Edits to a helical minibinder against an NlpC/P60 family protein

A tyrosine projecting from a helix marked one side of the site on the target, an NlpC/P60 family protein from Nevskiaceae. Beside it lay strands rich in valine and leucine, bordered by loops bearing charged residues.

Target sequence: MEALGQIGRPYRYGGTTQDGFDCSGLVQYSYAQAGIKIPRTTSEQLHAGKKISLSNALPGDLLFYKLGGGLHVALYVGDGRAVHAPARGRQVIVAPVDADFWQENFVTAIRVLR

Starting binder, 89 residues: MSAATRSAYMELVELYERLVRSGAPDVDAALREFVAKMEDVLARVSRELREMRRRGGEEEAERIQEAFTIRLAALLPKFLVFLYRRRQQ

Folding the sequences together gives this model.
Amino acid sequence: MEALGQIGRPYRYGGTTQDGFDCSGLVQYSYAQAGIKIPRTTSEQLHAGKKISLSNALPGDLLFYKLGGGLHVALYVGDGRAVHAPARGRQVIVAPVDADFWQENFVTAIRVLR
Amino acid sequence: MSAATRSAYMELVELYERLVRSGAPDVDAALREFVAKMEDVLARVSRELREMRRRGGEEEAERIQEAFTIRLAALLPKFLVFLYRRRQQ
């Protein structure tokens, strides 16, 4: 399993469902399956809920990162781990939230659950 | 999906069903168990896809990866929402 930080290159949005999911598209699809609508783009998702500190994040919260390729979103699954949707052509990965790369690039968490 | 990937995914589905049926009296333990199984499943699927790509099966690997991703994306949030609601009790 590859961590997104090991790529070393700007993370690129997939941009369309024709090429599979990008990070925000996977998050949107995931929450839709649980009956919860959220916006399509990462920038919109950043404003779709309550801002939460990383130390107060709960499983289900969205974690936002500023990477070389732009704004990236991942799904917090608790116990210091987040699920990252793949860039085009990459597999879903689980990565720690406390690794230096992720800490250095962290923007905020957003809670969409009420 | 390939037979191997489907089987791995079904292990996760079966765990999901068991944990939900139990009512997850220990939310943190249920979460740890699910995440550990998910990581195991992801590792197994990743290995299969790498081997397939090494043999030149890029298009088939992409199809399997996409099908698996859709299934995982549908299952994971249902479990996380279940646990979130359980914590509020």

All structures were predicted, and every effect described came from a computed assessment of the interface, not from measurement. The binder met the target with its second and third helices. Each design was made from the best one so far, called the template, and compared with it.

The first design put methionine in place of Leu80 and glutamate in place of Arg87, both in the binder's third helix. Leu80 had rested on target Gly60, Leu75 and Val77, and Arg87 on target Pro59. The pair ranked far lower. Met80 reached only Pro59, and Glu87 had no lasting partner. Poorer hydrophobic packing may have contributed, but neither edit was tested alone.

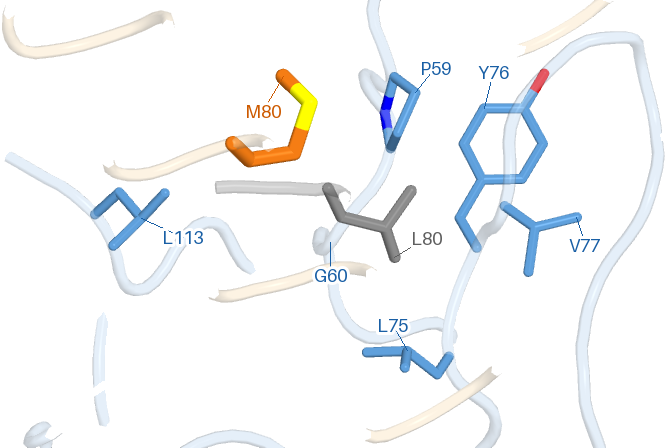
Methionine in place of Leu80 near target Pro59, Gly60, Leu75 and Val77, with the old side chain gray, the new one orange and target residues blue. In every panel, a dashed line is a polar contact in that particular model; a bond that most other predictions lack is treated as absent in the text.

The next design had isoleucine in place of Leu72, which had grazed target Val92, and valine in place of Arg87, the neighbor of target Pro59. It was computed to be strongly unfavorable. Ile72 made no stable contact, and Val87 only brushed target Leu58. Both designs so far had removed Arg87, which suggested a role for it without isolating one.

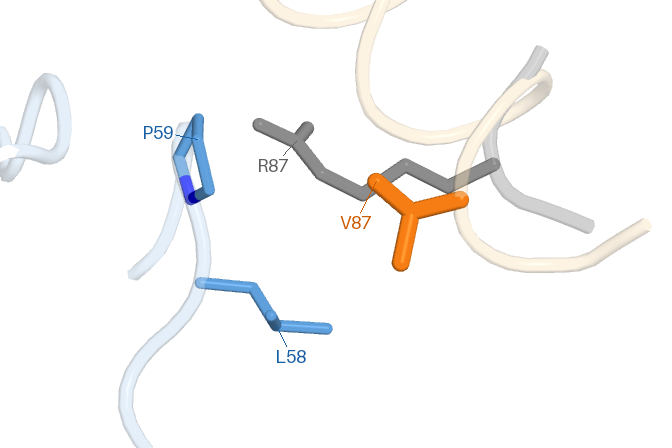
Valine in place of Arg87, with target Leu58 and Pro59.

Binder Ala73 lay against Leu26 and Tyr29 of the target helix, its backbone hydrogen-bonded to Ser30. Asparagine in place of Ala73 left the ranking essentially unchanged. It lost Tyr29 but kept Leu26 and the backbone bond, so there was apparently room for a larger side chain.

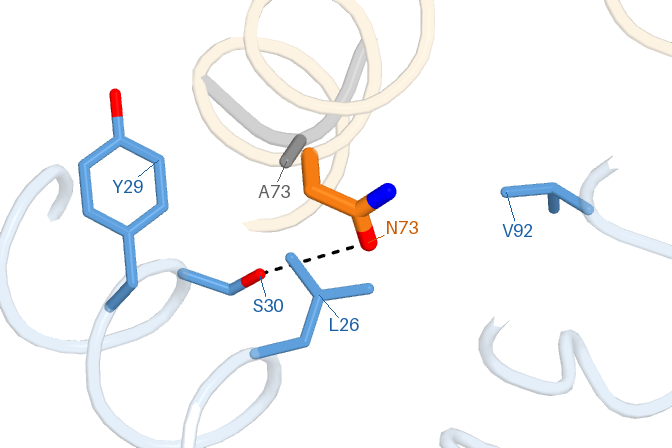
Asparagine in place of Ala73, with target Leu26, Tyr29 and Ser30.

Asparagine was also tried in place of Val81, a third-helix residue resting on target Leu113. This design ranked much lower. Asn81 scarcely reached Leu113, and binder Tyr84 lost its contact with target Arg111. A polar amide was probably a poor match for the leucine's nonpolar surface.

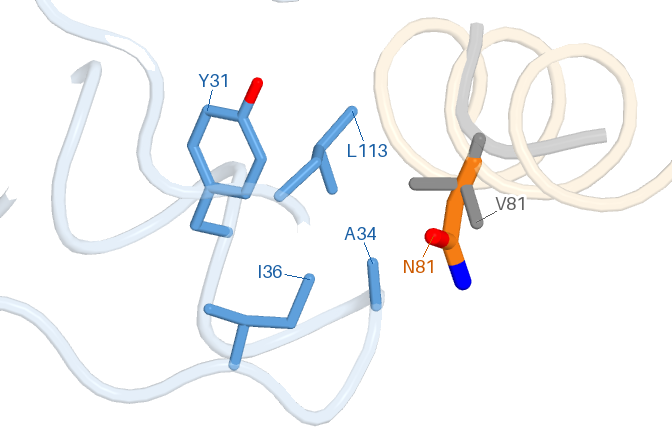
Asparagine in place of Val81, with target Ala34, Ile36 and Leu113.

In the binder's second helix, aspartate was put in place of Ser46, which had hydrogen-bonded to target Gln91. The design ranked higher and became the template. Asp46 touched Gln91 only lightly, and binder Glu39 stopped packing against target Arg81. These contacts did not explain the gain.

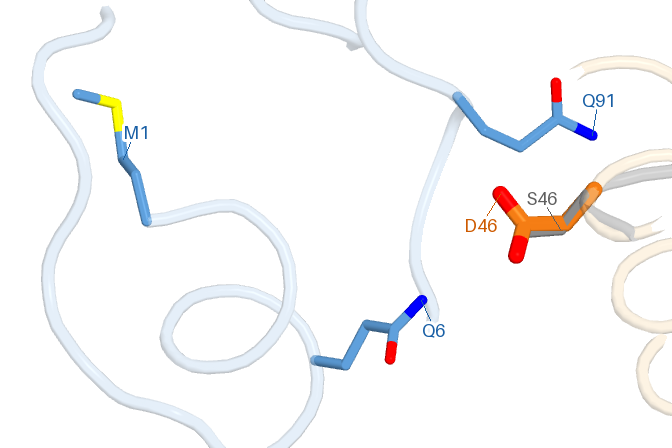
Aspartate in place of Ser46, with target Met1, Gln6 and Gln91.

Another second-helix edit put asparagine in place of Val35, which had sat against target Val77. The result was about level with the template. The binder shifted: Asn35 met target Asp79, while binder Phe34 and Met38 reached target Pro59 and Val77, respectively. These gains may have offset lost third-helix contacts and the approach of binder Glu39 to the similarly charged Asp79.

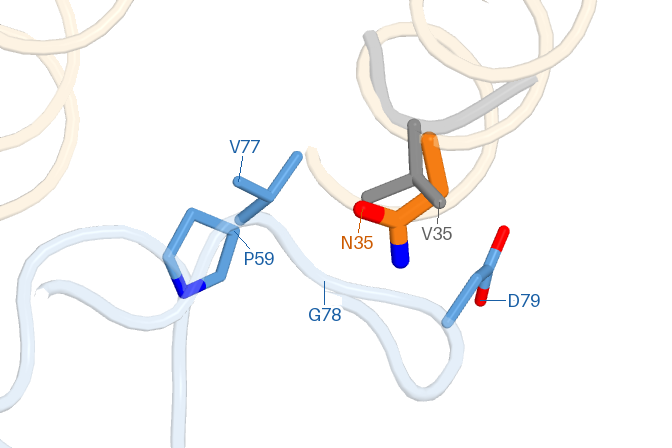
Asparagine in place of Val35 near target Val77 and Asp79, with the old binder laid onto the new pose.

Methionine in place of Ala73 was then combined with proline in place of Ala74. The first alanine had contacted target Leu26, Tyr29 and Ser30, and the second Gln33. The combination was computed to be favorable, and both edits joined Asp46 in the template. Met73 stretched from target Leu26 to Ala85 and Val92, while Pro74 covered Tyr29, Ser30 and Gln33. Binder Arg32 gained a salt bridge to target Asp79 and binder Leu72 settled on Val92, although Leu80 and Arg87 parted from target Leu75 and Pro59, respectively. Fuller nonpolar packing between the target's helix and strands was a plausible cause, with credit belonging to the pair.

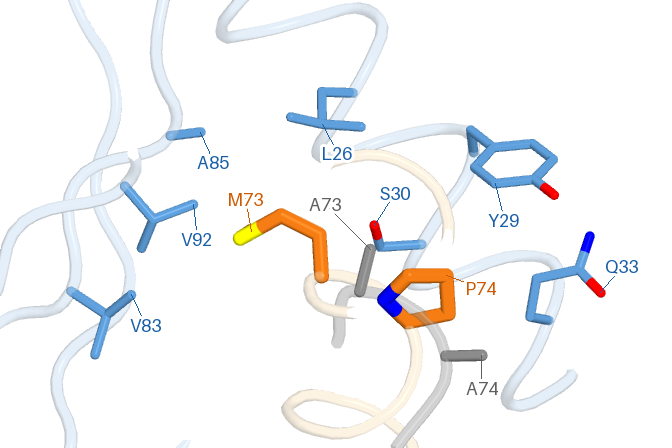
Methionine in place of Ala73 and proline in place of Ala74, with target Leu26, Tyr29, Gln33, Ala85 and Val92.

Alanine went in place of Asp46, which in this template lay against target Gln91. The ranking hardly moved, and aspartate was retained. Ala46 barely reached Gln91, implying that neither the negative charge nor that contact was essential.

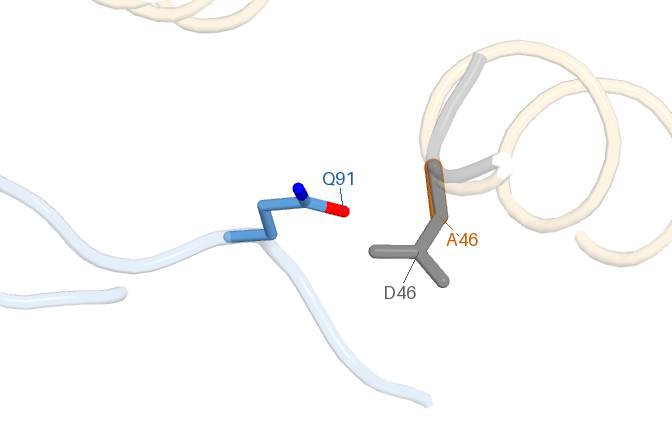
Alanine in place of Asp46, with target Gln91.

A related design repeated alanine in place of Asp46, beside target Gln91, and added lysine in place of Tyr16, a first-helix residue with no persistent target contact. It ranked alongside the template. Ala46 again grazed Gln91, and Lys16 stayed clear of the target, which probably explained its lack of effect.

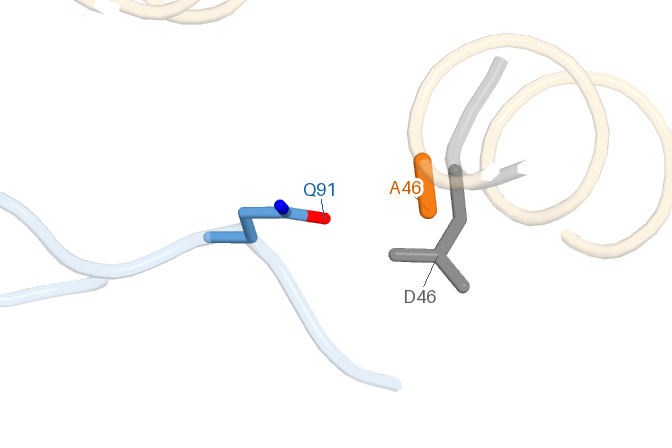
Alanine in place of Asp46 in the two-edit design, with target Gln91.

Binder Ile70 leaned on target Tyr29 from the third helix. Tryptophan in place of Ile70 was computed to be neutral. The larger ring touched target Leu26 as well as Tyr29, while binder Gln65 stopped packing against target Gln91, so the changes may have cancelled.

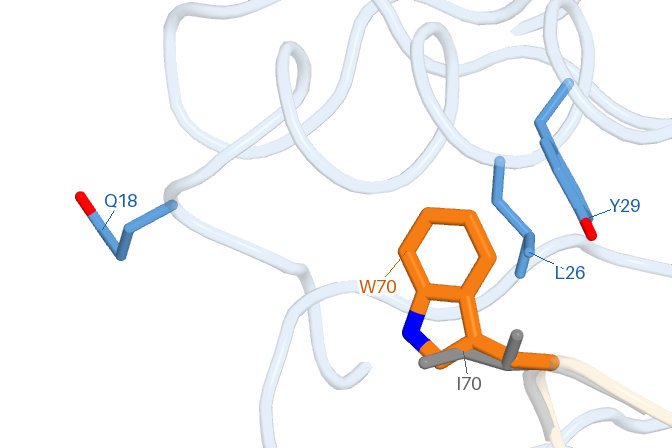
Tryptophan in place of Ile70, with target Gln18, Leu26 and Tyr29.

Farther along that helix, tyrosine was put in place of Phe82, which had no regular partner on the target. No appreciable change followed. Tyr82 found no partner either, so its added hydroxyl presumably lay outside the interface.

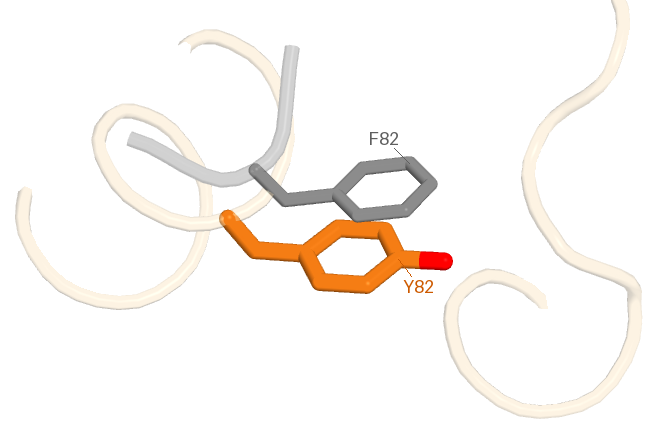
Tyrosine in place of Phe82, with no target residue close enough to be drawn.

Phenylalanine in place of Leu42 enlarged a second-helix side chain that had rested on target Val92. The design ranked lower. Phe42 spread over target Val92, Ile93 and Val94, and binder Gln65 and Thr69 added contacts, but binder Leu72 left Val92 and the bridge from Arg32 to target Asp79 broke. The ring's bulk may have disturbed the surrounding fit despite touching more of the target.

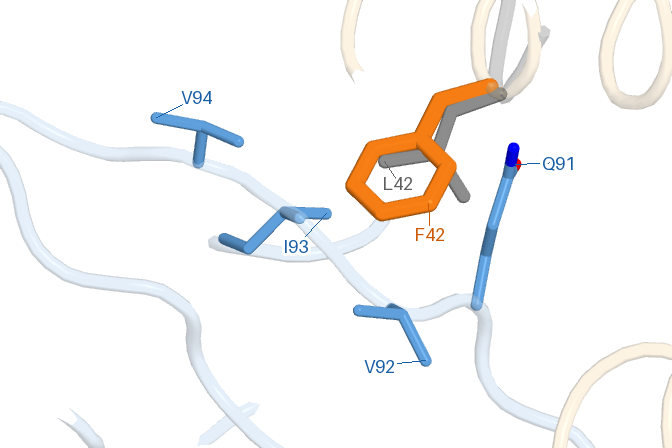
Phenylalanine in place of Leu42, with target Val92, Ile93 and Val94.

Binder Tyr84 lay on Leu113 and Arg114 at the target's C terminus and hydrogen-bonded to the Arg114 backbone. With phenylalanine in place of Tyr84, the ranking stayed about the same. The ring kept both packing contacts without the hydrogen bond, suggesting that the hydroxyl contributed little.

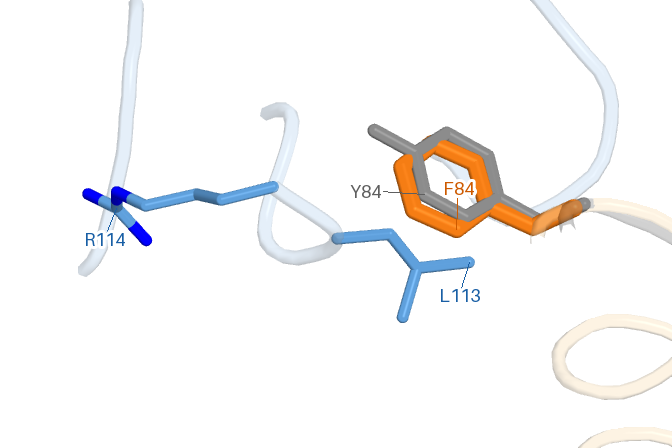
Phenylalanine in place of Tyr84, with target Leu113 and Arg114.

Glutamine was put in place of Glu62, a third-helix residue salt-bridged to Arg88 in a target loop. The edit was computed to be neutral. Gln62 only skimmed target Gly89, and binder Arg32 ceased packing on target Asp79. The lost bridge was perhaps worth little, as is common for charge pairs exposed to water.

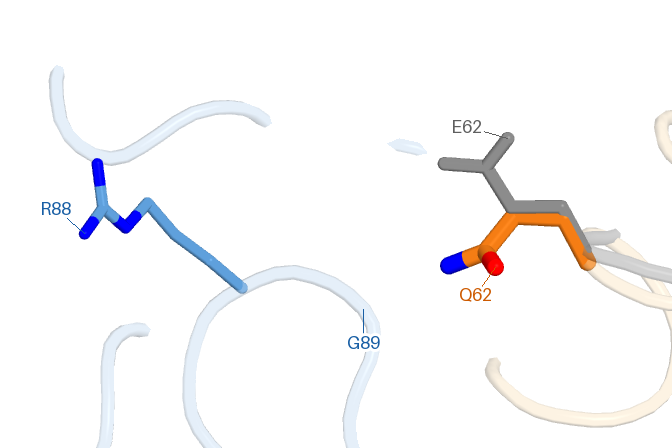
Glutamine in place of Glu62, with target Arg88 and Gly89.

Arginine in place of Tyr84 changed the residue covering target Leu113 and Arg114. This design ranked on a par with the template. Arg84 lay along target Leu58 and Leu113, hydrogen-bonded to the backbones of Pro59 and Leu113, and formed a salt bridge with Asp61. Repulsion from nearby target Arg111 and the loss of Arg114 may have balanced these additions.

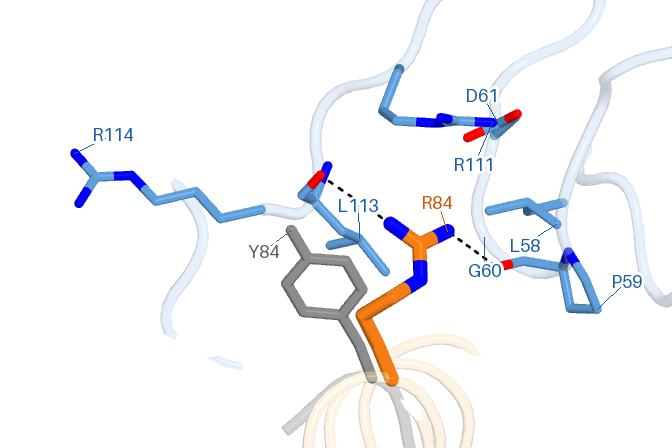
Arginine in place of Tyr84, with target Leu58, Pro59, Asp61, Arg111 and Leu113.

Lysine went in place of Arg32, the second-helix residue that packed and paired with target Asp79. It made little difference to the ranking. Lys32 retained only a glancing contact with Asp79, and binder Met38 left target Val83, so this salt bridge also seemed dispensable.

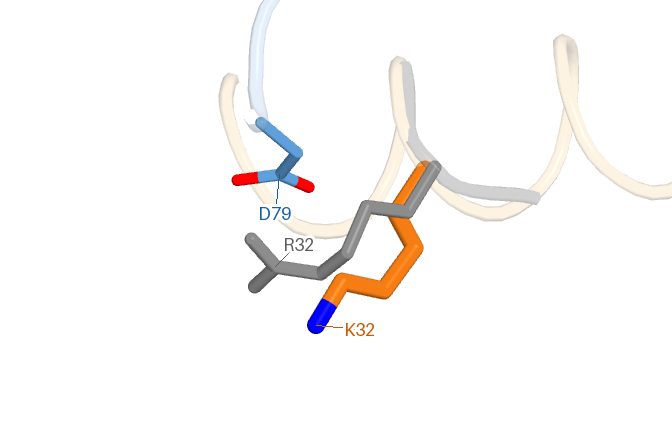
Lysine in place of Arg32, with target Asp79.

Isoleucine in place of Met38 was paired with threonine in place of Glu66. Met38 had touched target Val83, and Glu66 had packed against and salt-bridged target Arg88. Together the edits were computed to be neutral. Ile38 just brushed target Val94, Thr66 met target Gln18 and Phe21, and binder Thr69 reached target Val92. The new contacts may have compensated for the old, though the separate effects were unknown.

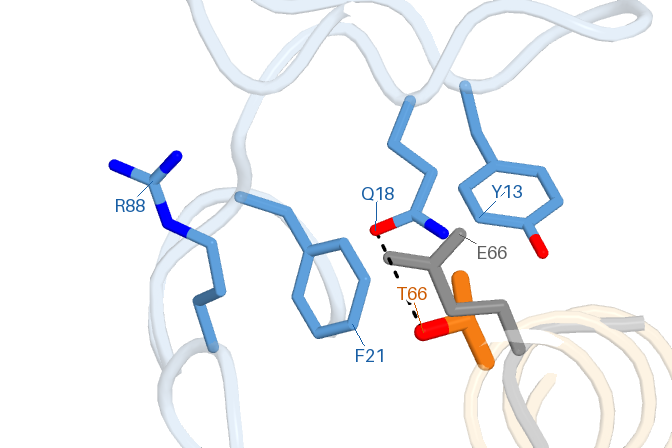
Threonine in place of Glu66, with target Gln18, Phe21 and Arg88.

The best design overall carried aspartate in place of Ser46, methionine in place of Ala73 and proline in place of Ala74. It ranked far higher than the starting binder, and its interface was predicted with confidence.

Final sequence: MSAATRSAYMELVELYERLVRSGAPDVDAALREFVAKMEDVLARVDRELREMRRRGGEEEAERIQEAFTIRLMPLLPKFLVFLYRRRQQ

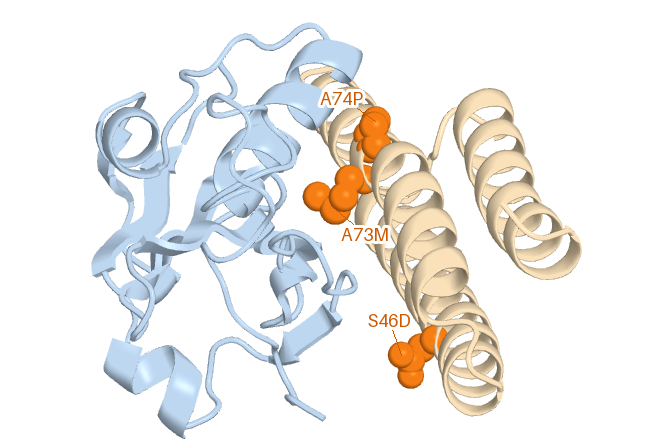
The final complex, with the target pale blue, the binder pale orange and side chains that differ from the start as orange spheres.

Against this target, the predictions favored a largely nonpolar face built from two helices. Binder Leu31, Val35, Met38, Leu42, Leu72 and Leu76 covered the target's strands, with leucine preferred to the bulkier phenylalanine at 42. Methionine at 73 together with proline at 74 suited the target helix and the space beside it. Leucine at 80 lay against target Pro59 and Gly60, nonpolar valine was much preferred at 81, and position 84 accepted each large side chain tried, all of which reached target Leu113. At binder position 46, aspartate was favored over serine, and alanine later served about as well.

The predictions argued against asparagine at 81, phenylalanine at 42, and both pairs of edits that replaced Arg87 along with Leu80 or Leu72. They were largely indifferent to individual salt bridges from binder positions 32, 62 and 66, and added contacts alone did not ensure a higher rank.